# Designing a minibinder for a DUF2283 domain-containing protein

The target is a DUF2283 domain-containing protein from a Dehalococcoidia bacterium.

Target sequence: MKLEYDRKADAIYIYLSDAPYSYGRDLDKERRIDYAEDDTPIGVELLCVSEGLITDGLPNRAEIEQALSDRGIKIFA

Starting binder sequence: NEVLEAFFADEEEAVRFLYVILWRLRRLLKDEDPELAKKVDEIMDDDDLNNEAIAEFLEEYLSRNGDEFEFVVEVDGEEYEVDLSSLAEYLRSQ

In silico complex, binder last:
Amino acid sequence: MKLEYDRKADAIYIYLSDAPYSYGRDLDKERRIDYAEDDTPIGVELLCVSEGLITDGLPNRAEIEQALSDRGIKIFA
Amino acid sequence: NEVLEAFFADEEEAVRFLYVILWRLRRLLKDEDPELAKKVDEIMDDDDLNNEAIAEFLEEYLSRNGDEFEFVVEVDGEEYEVDLSSLAEYLRSQ
């Protein structure tokens, strides 16, 4: 699972699909899901990484949690 | 903009927010408008963010792509939606 972590922005982007971007939806101020035109999730943007991440409601949640854990990134229960 | 003025009073949070906006827009522009994406790289490579350079970039971005993004800022425990044109205007006024 491809993941980009920018320390200056304190943010992570997780790639779910190669489909072209169409629109995004904020779950809250720290979590955004990007979608293709057919509503397929294509990416997840997570902010405030250093404070710990919440994965509730994310598409591909189990896979995302594994990728974060593999990189030593803090997740709240 | 009263909301942005209050939000930007916290310099550390404001700088991080500007990096998030630049980082997001660079990712969206990478394949579609690589010339504009390179301007973002130049802004982010500086030791300090330049408000005037960011505003100029945002104005060019808006002229090519429209104002489709809304982002959320938190001021005194309340969440507010702000768009890129409001951000560019605020940065120009600083």

Every structure and outcome here is a computed prediction, not an experimental measurement.

1. Could W23F + V72I + E79D raise the binder's affinity? In the starting binder, our first template, W23 on helix 2 lies against target D6, A11, I12, Y13 and E45, while strand residues V72 and E79 graze target D26 and K29, respectively. Predicted binding improves greatly, and this design becomes the template. F23 keeps the tryptophan's partners except E45, I72 rests on K29, and D79 forms a salt bridge with it. Binder R24 also settles against target R32, and binder K30 hydrogen-bonds to target Y15. The smaller ring may seat the helix better, though the three replacements share the credit.

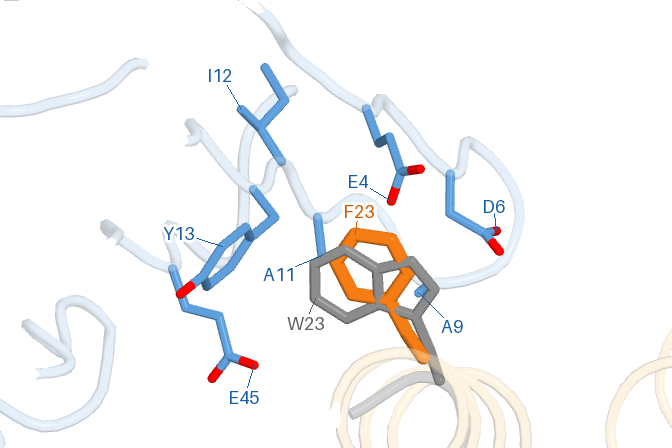
W23F beside target D6, A11, I12, Y13 and E45, with the old side chain gray, the new one orange and the target's residues blue. Throughout, dashed lines are the polar contacts of just the one model drawn; a bond that most other predictions lack is treated as absent in the text.

2. Does V20T + K30E + I72Y strengthen binding? On helix 2, V20 touches target A9 and L47, and K30 hydrogen-bonds to target Y15 near the like-charged K2; I72 contacts target K29. Predicted binding gets much weaker. T20 keeps only L47, Y72 finds no stable partner, and E30 loses the hydrogen bond and sits near target E4. Repulsion between these glutamates may add to the cost of the lost packing.

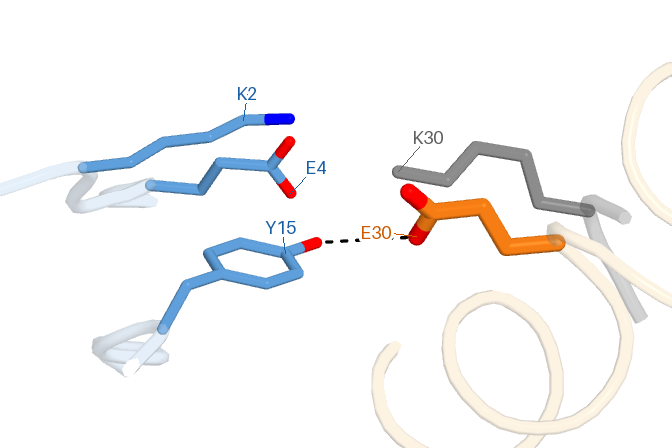
K30E with target K2, E4 and Y15.

3. Is binding preserved with L28K + D46V? L28 on helix 2 lies against target Y21, and the loop residue D46 only brushes target K8. In the prediction, binding is sharply reduced. K28 still reaches Y21 and V46 makes a backbone hydrogen bond to K8, but binder K30 and I72 let go of target Y15 and K29. A charged lysine may suit the aromatic Y21 less well than leucine does, although the contacts do not clearly explain so large a drop.

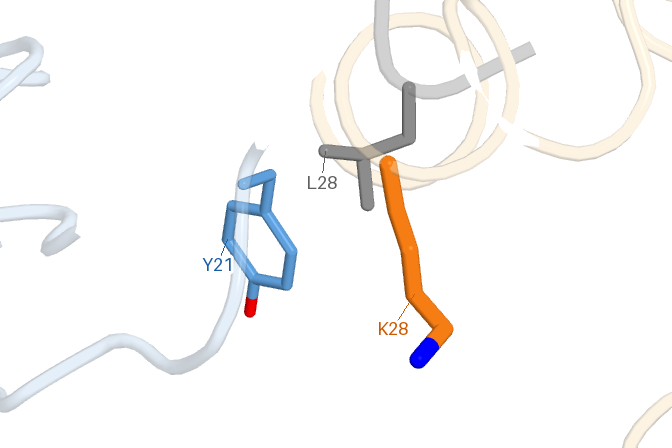
L28K next to target Y21.

4. If we introduce Y19D + R27H, does binding go down? Both sites are on helix 2, where Y19 covers target K8 and A9, and R27 lies on target Y13 and Y15 while forming a salt bridge with E45. Predicted binding drops steeply. D19 keeps the same neighbors. H27 touches E4 and Y13 and hydrogen-bonds to Y15, but the bridge is gone, and binder R24 and F69 come away from target R32. Aspartate may be a poor substitute for a ring at 19, in a region that includes the acidic target D6 and D10.

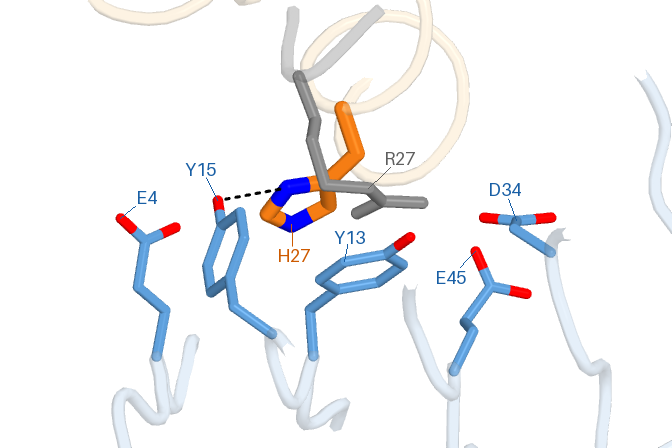
R27H among target E4, Y13, Y15 and E45.

5. Would Y19F + L28K + K30F bind any differently from the template? Y19 contacts target K8 and A9, L28 contacts target Y21, and K30 donates a hydrogen bond to target Y15. The design is predicted to bind far more weakly. F19 and K28 keep the old partners, but F30 has no lasting contact, and binder V20 and F23 slip off target A9 and I12. A hydrophobic ring probably fits badly among the polar groups facing position 30. Lysine at 28 is again a suspect too.

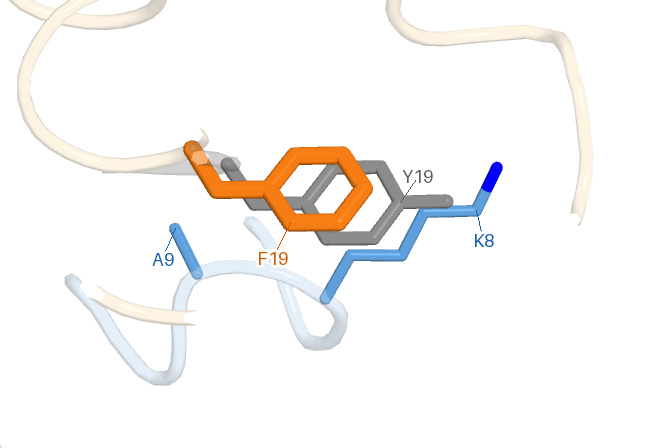
Y19F against target K8 and A9.

6. Suppose we can afford only designs that improve binding: does Y19H + R27S + F69M qualify? Y19 sits on target K8 and A9, R27 engages target Y13, Y15 and E45, and the loop residue F69 leans on target R32. It does not qualify, as predicted binding is about level, so the template stays. H19 keeps both contacts, S27 retains only Y13, and M69 skims Y21 and R32. New salt bridges from binder R26 and K30 to target E4, and contact between binder L28 and target D34, may compensate. The R27 salt bridge appears dispensable in this setting.

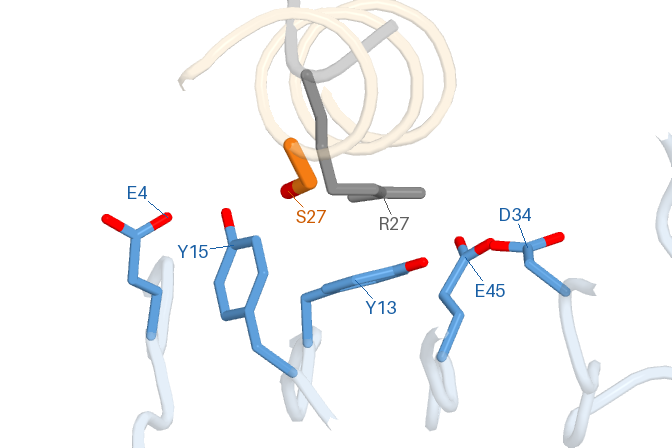
R27S with target Y13, Y15 and E45.

7. Could F23Y + R24A + D79Y boost binding? F23 rests on target D6, A11, I12 and Y13. Its neighbor R24 forms a salt bridge with target E45 and lies against R32 despite their like charges, while D79 pairs with target K29. Predicted binding falls drastically, and no reliable arrangement of the complex emerges. Removing both salt bridges while adding a hydroxyl to the closely packed ring could account for this, but the effects cannot be separated.

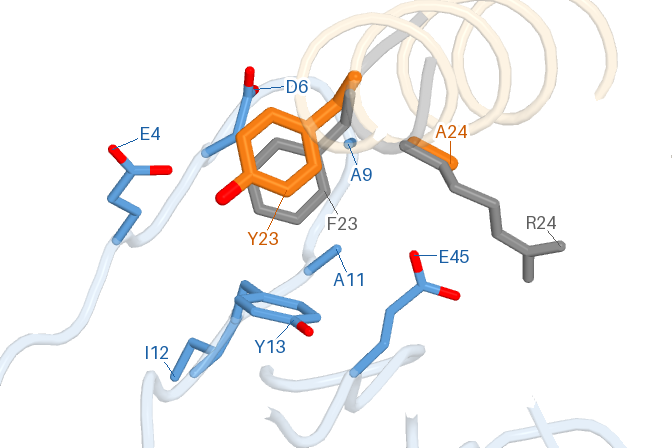
F23Y + R24A laid onto the template's pose, near target D6, A11, I12, Y13 and E45.

8. Does F23N + K30W tighten binding? F23 occupies the target patch around A11, I12 and Y13, and K30 hydrogen-bonds to target Y15. Binding is predicted to be much weaker. The binder shifts position, with N23 just grazing E45 and W30 making no consistent contact. Binder V20 leaves target A9, and binder R24 and F69 leave target R32. Asparagine is probably too small and polar to anchor the helix, and tryptophan cannot supply lysine's charge.

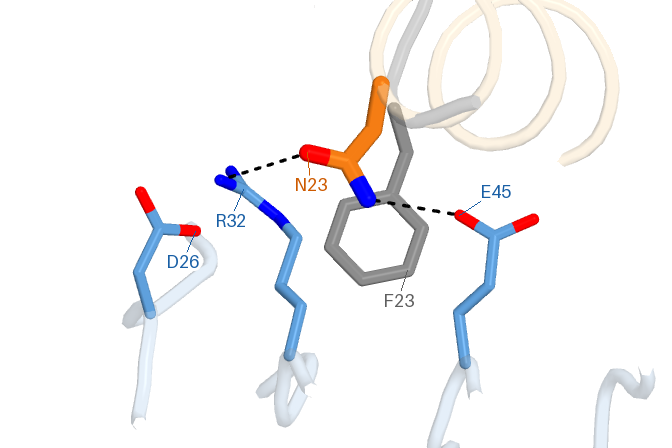
F23N with the old binder laid onto the new pose, beside target D26, R32 and E45.

9. Does binding survive F69Q + E70T? F69 lies against target R32, and E70, on strand 1, has no regular partner. Predicted binding is preserved and improved, making this design the template. Q69 hydrogen-bonds to target Y21, and T70 lightly touches R32. Binder K30 gains a salt bridge to target E4, and binder I72 and E74 pack against target D26 and K29, respectively, while D79 loses its bridge to K29. The amide's hydrogen bond may help position the strand, though either replacement could be responsible.

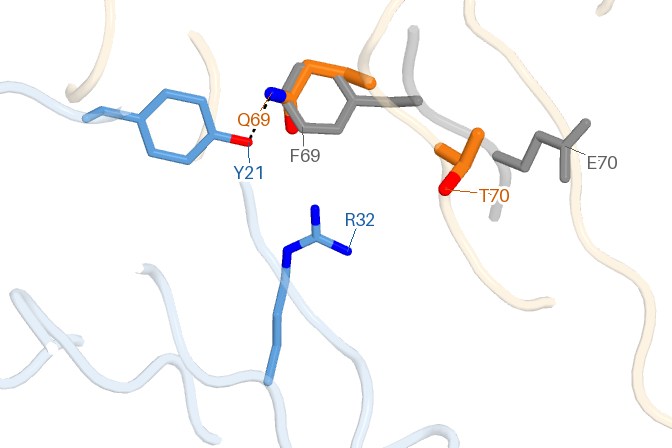
F69Q + E70T with target Y21 and R32.

10. If we make F23E + D79N, does binding suffer? In this template F23 touches target E4 as well as D6, A11, I12 and Y13, whereas D79 only skirts target K29. Predicted binding drops severely, and the binder cannot be placed with confidence. F23E is the likelier cause, since it trades a well-packed ring for a negative charge in a site bordered by acidic residues.

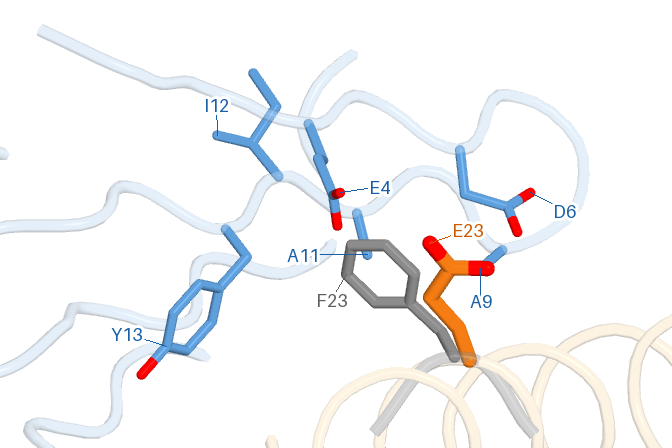
F23E laid onto the template's pose, among target E4, D6, A11, I12 and Y13.

11. Would R24M + I72L change how well the binder holds? R24 bridges to target E45 and lies along R32, and I72 contacts target D26 and K29. The predicted hold is far weaker, with no dependable binding position. Methionine is long like arginine but cannot pair with E45, which plausibly matters more than the modest change from isoleucine to leucine.

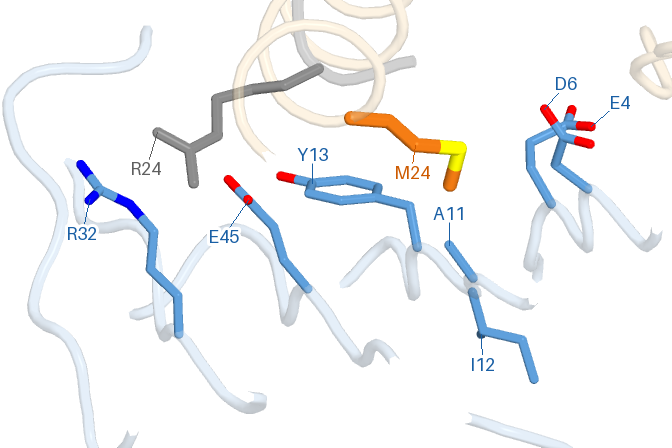
R24M near target Y13, R32 and E45.

12. If only improvements are worth keeping, does R24Q + R27F + E74D make the cut? R24 and R27 both form salt bridges with target E45, and E74 on strand 1 forms one with target K29. The design misses the cut: predicted binding is much worse, and the geometry of the complex is uncertain. E45 probably suffers from losing both arginines, and the shorter aspartate may reach K29 less easily.

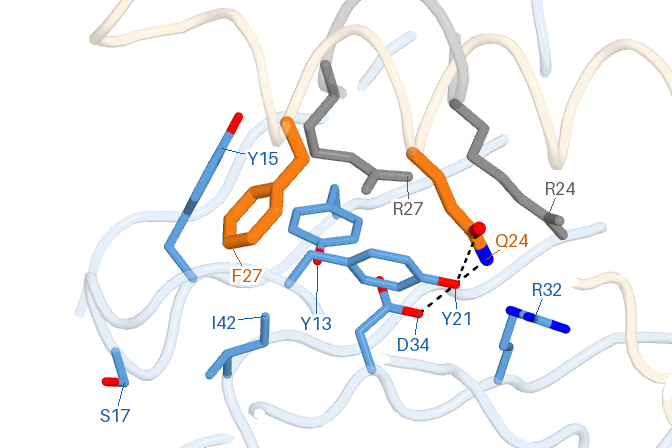
R27F + R24Q with target Y13, Y15, R32 and D34.

13. Could T70W + E81K increase affinity? T70 makes only glancing contact with target R32, and E81 on strand 2 sits near the like-charged target D26. Predicted binding stays about level, and the template is retained. W70 hydrogen-bonds to D26, while K81 has no persistent partner. Adding that bond and removing a possible repulsion brings no net gain, which suggests that these positions are peripheral.

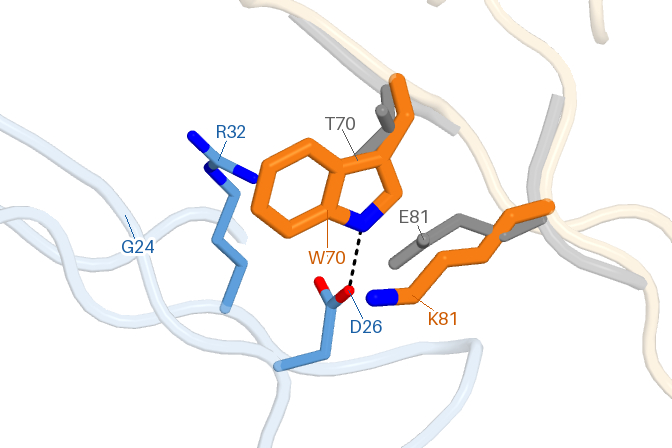
T70W + E81K near target G24, D26 and R32.

14. Does R24N + E74H make binding stronger? R24 pairs with target E45 and lies against R32, while E74 pairs with target K29. Predicted binding becomes far weaker. N24 hydrogen-bonds to E45 and H74 touches K29 and L47, so neutral contacts take the place of both salt bridges. Binder R16 gains a bridge to target D10, but binder L28 and Q69 lose target Y21, and binder I72 loses target D26. A short amide seems unable to stand in for arginine's reach and charge.

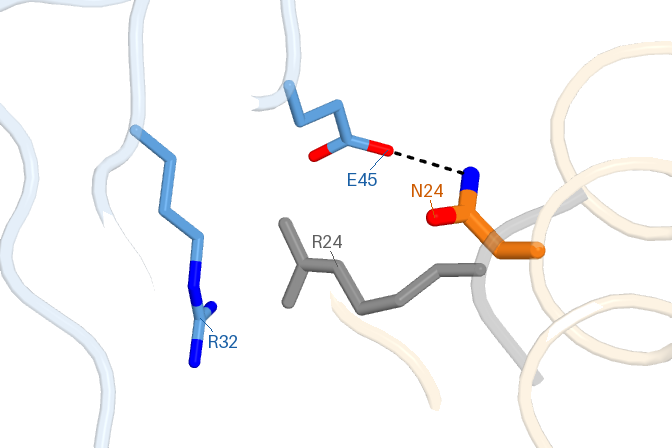
R24N with target R32 and E45.

15. Is binding maintained with Y19Q + R24N? Y19 rests on target K8 and A9, and R24 contacts target R32 and E45. Predicted binding is greatly reduced, and no trustworthy complex is found. R24N now fares badly even with E74 intact, which strengthens the case for arginine, although losing the ring at 19 may contribute.

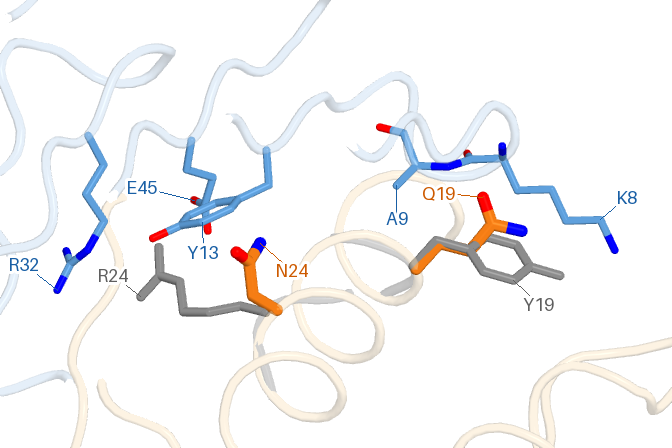
R24N + Y19Q laid onto the template's pose, with target K8, A9, R32 and E45.

16. If we introduce Y19I + R27Y + D79H, does binding decline? Y19 lies on target K8 and A9, R27 spans target Y13, Y15 and E45, and D79 is at the fringe of target K29. Predicted binding declines sharply, leaving the binder's placement unresolved. Since serine at 27 is tolerated in design 6, a bulky ring crowding the target's tyrosines is a likelier explanation than lost charge alone. Isoleucine may also cover K8 and A9 poorly.

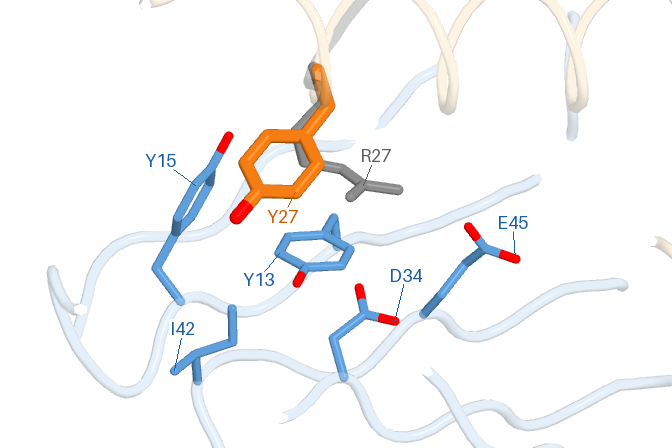
R27Y laid onto the template's pose, beside target Y13, Y15, D34 and E45.

The best overall is design 9, which carries W23F + F69Q + E70T + V72I + E79D. It has a confidently modelled interface and is predicted to bind far better than the starting binder.

Final binder sequence: NEVLEAFFADEEEAVRFLYVILFRLRRLLKDEDPELAKKVDEIMDDDDLNNEAIAEFLEEYLSRNGDEQTFIVEVDGEDYEVDLSSLAEYLRSQ

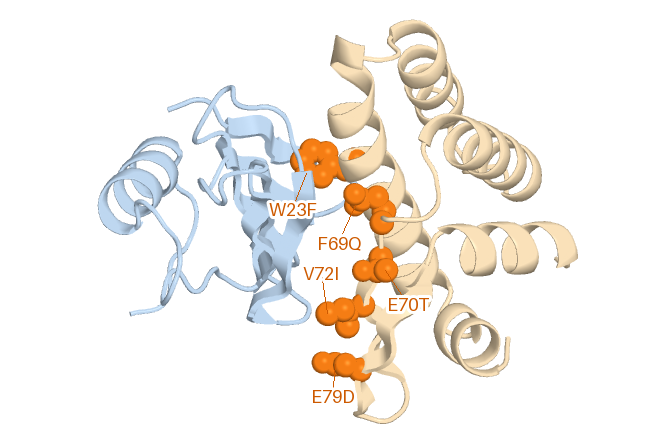
The whole final complex, with the target pale blue, the binder pale orange and the side chains that differ from the start as orange spheres.

The predictions favor a binder that lays helix 2 across the target's strands, with phenylalanine at 23 on target A11, I12 and Y13 and arginine at 24 paired with target E45. Around this center, they favor R16, a ring such as tyrosine at 19, and valine at 20 along target K8, A9, D10 and L47. Leucine at 28 suits target Y21, and lysine at 30 suits target E4. Arginine at 27 also reaches E45, though serine is tolerated in one combination. Beyond the helix, the preferred design has Q69 hydrogen-bonding to target Y21, I72 against target D26 and K29, and E74 paired with K29, while positions 70 and 81 look more permissive.

The predictions argue against polar or acidic side chains at 23, any tested substitute for R24, rings at 27, lysine at 28, and acidic or aromatic residues at 30. Because every design combines replacements, these preferences are inferences, best supported at 23, 24 and 30, where several different substitutes accompany large predicted losses.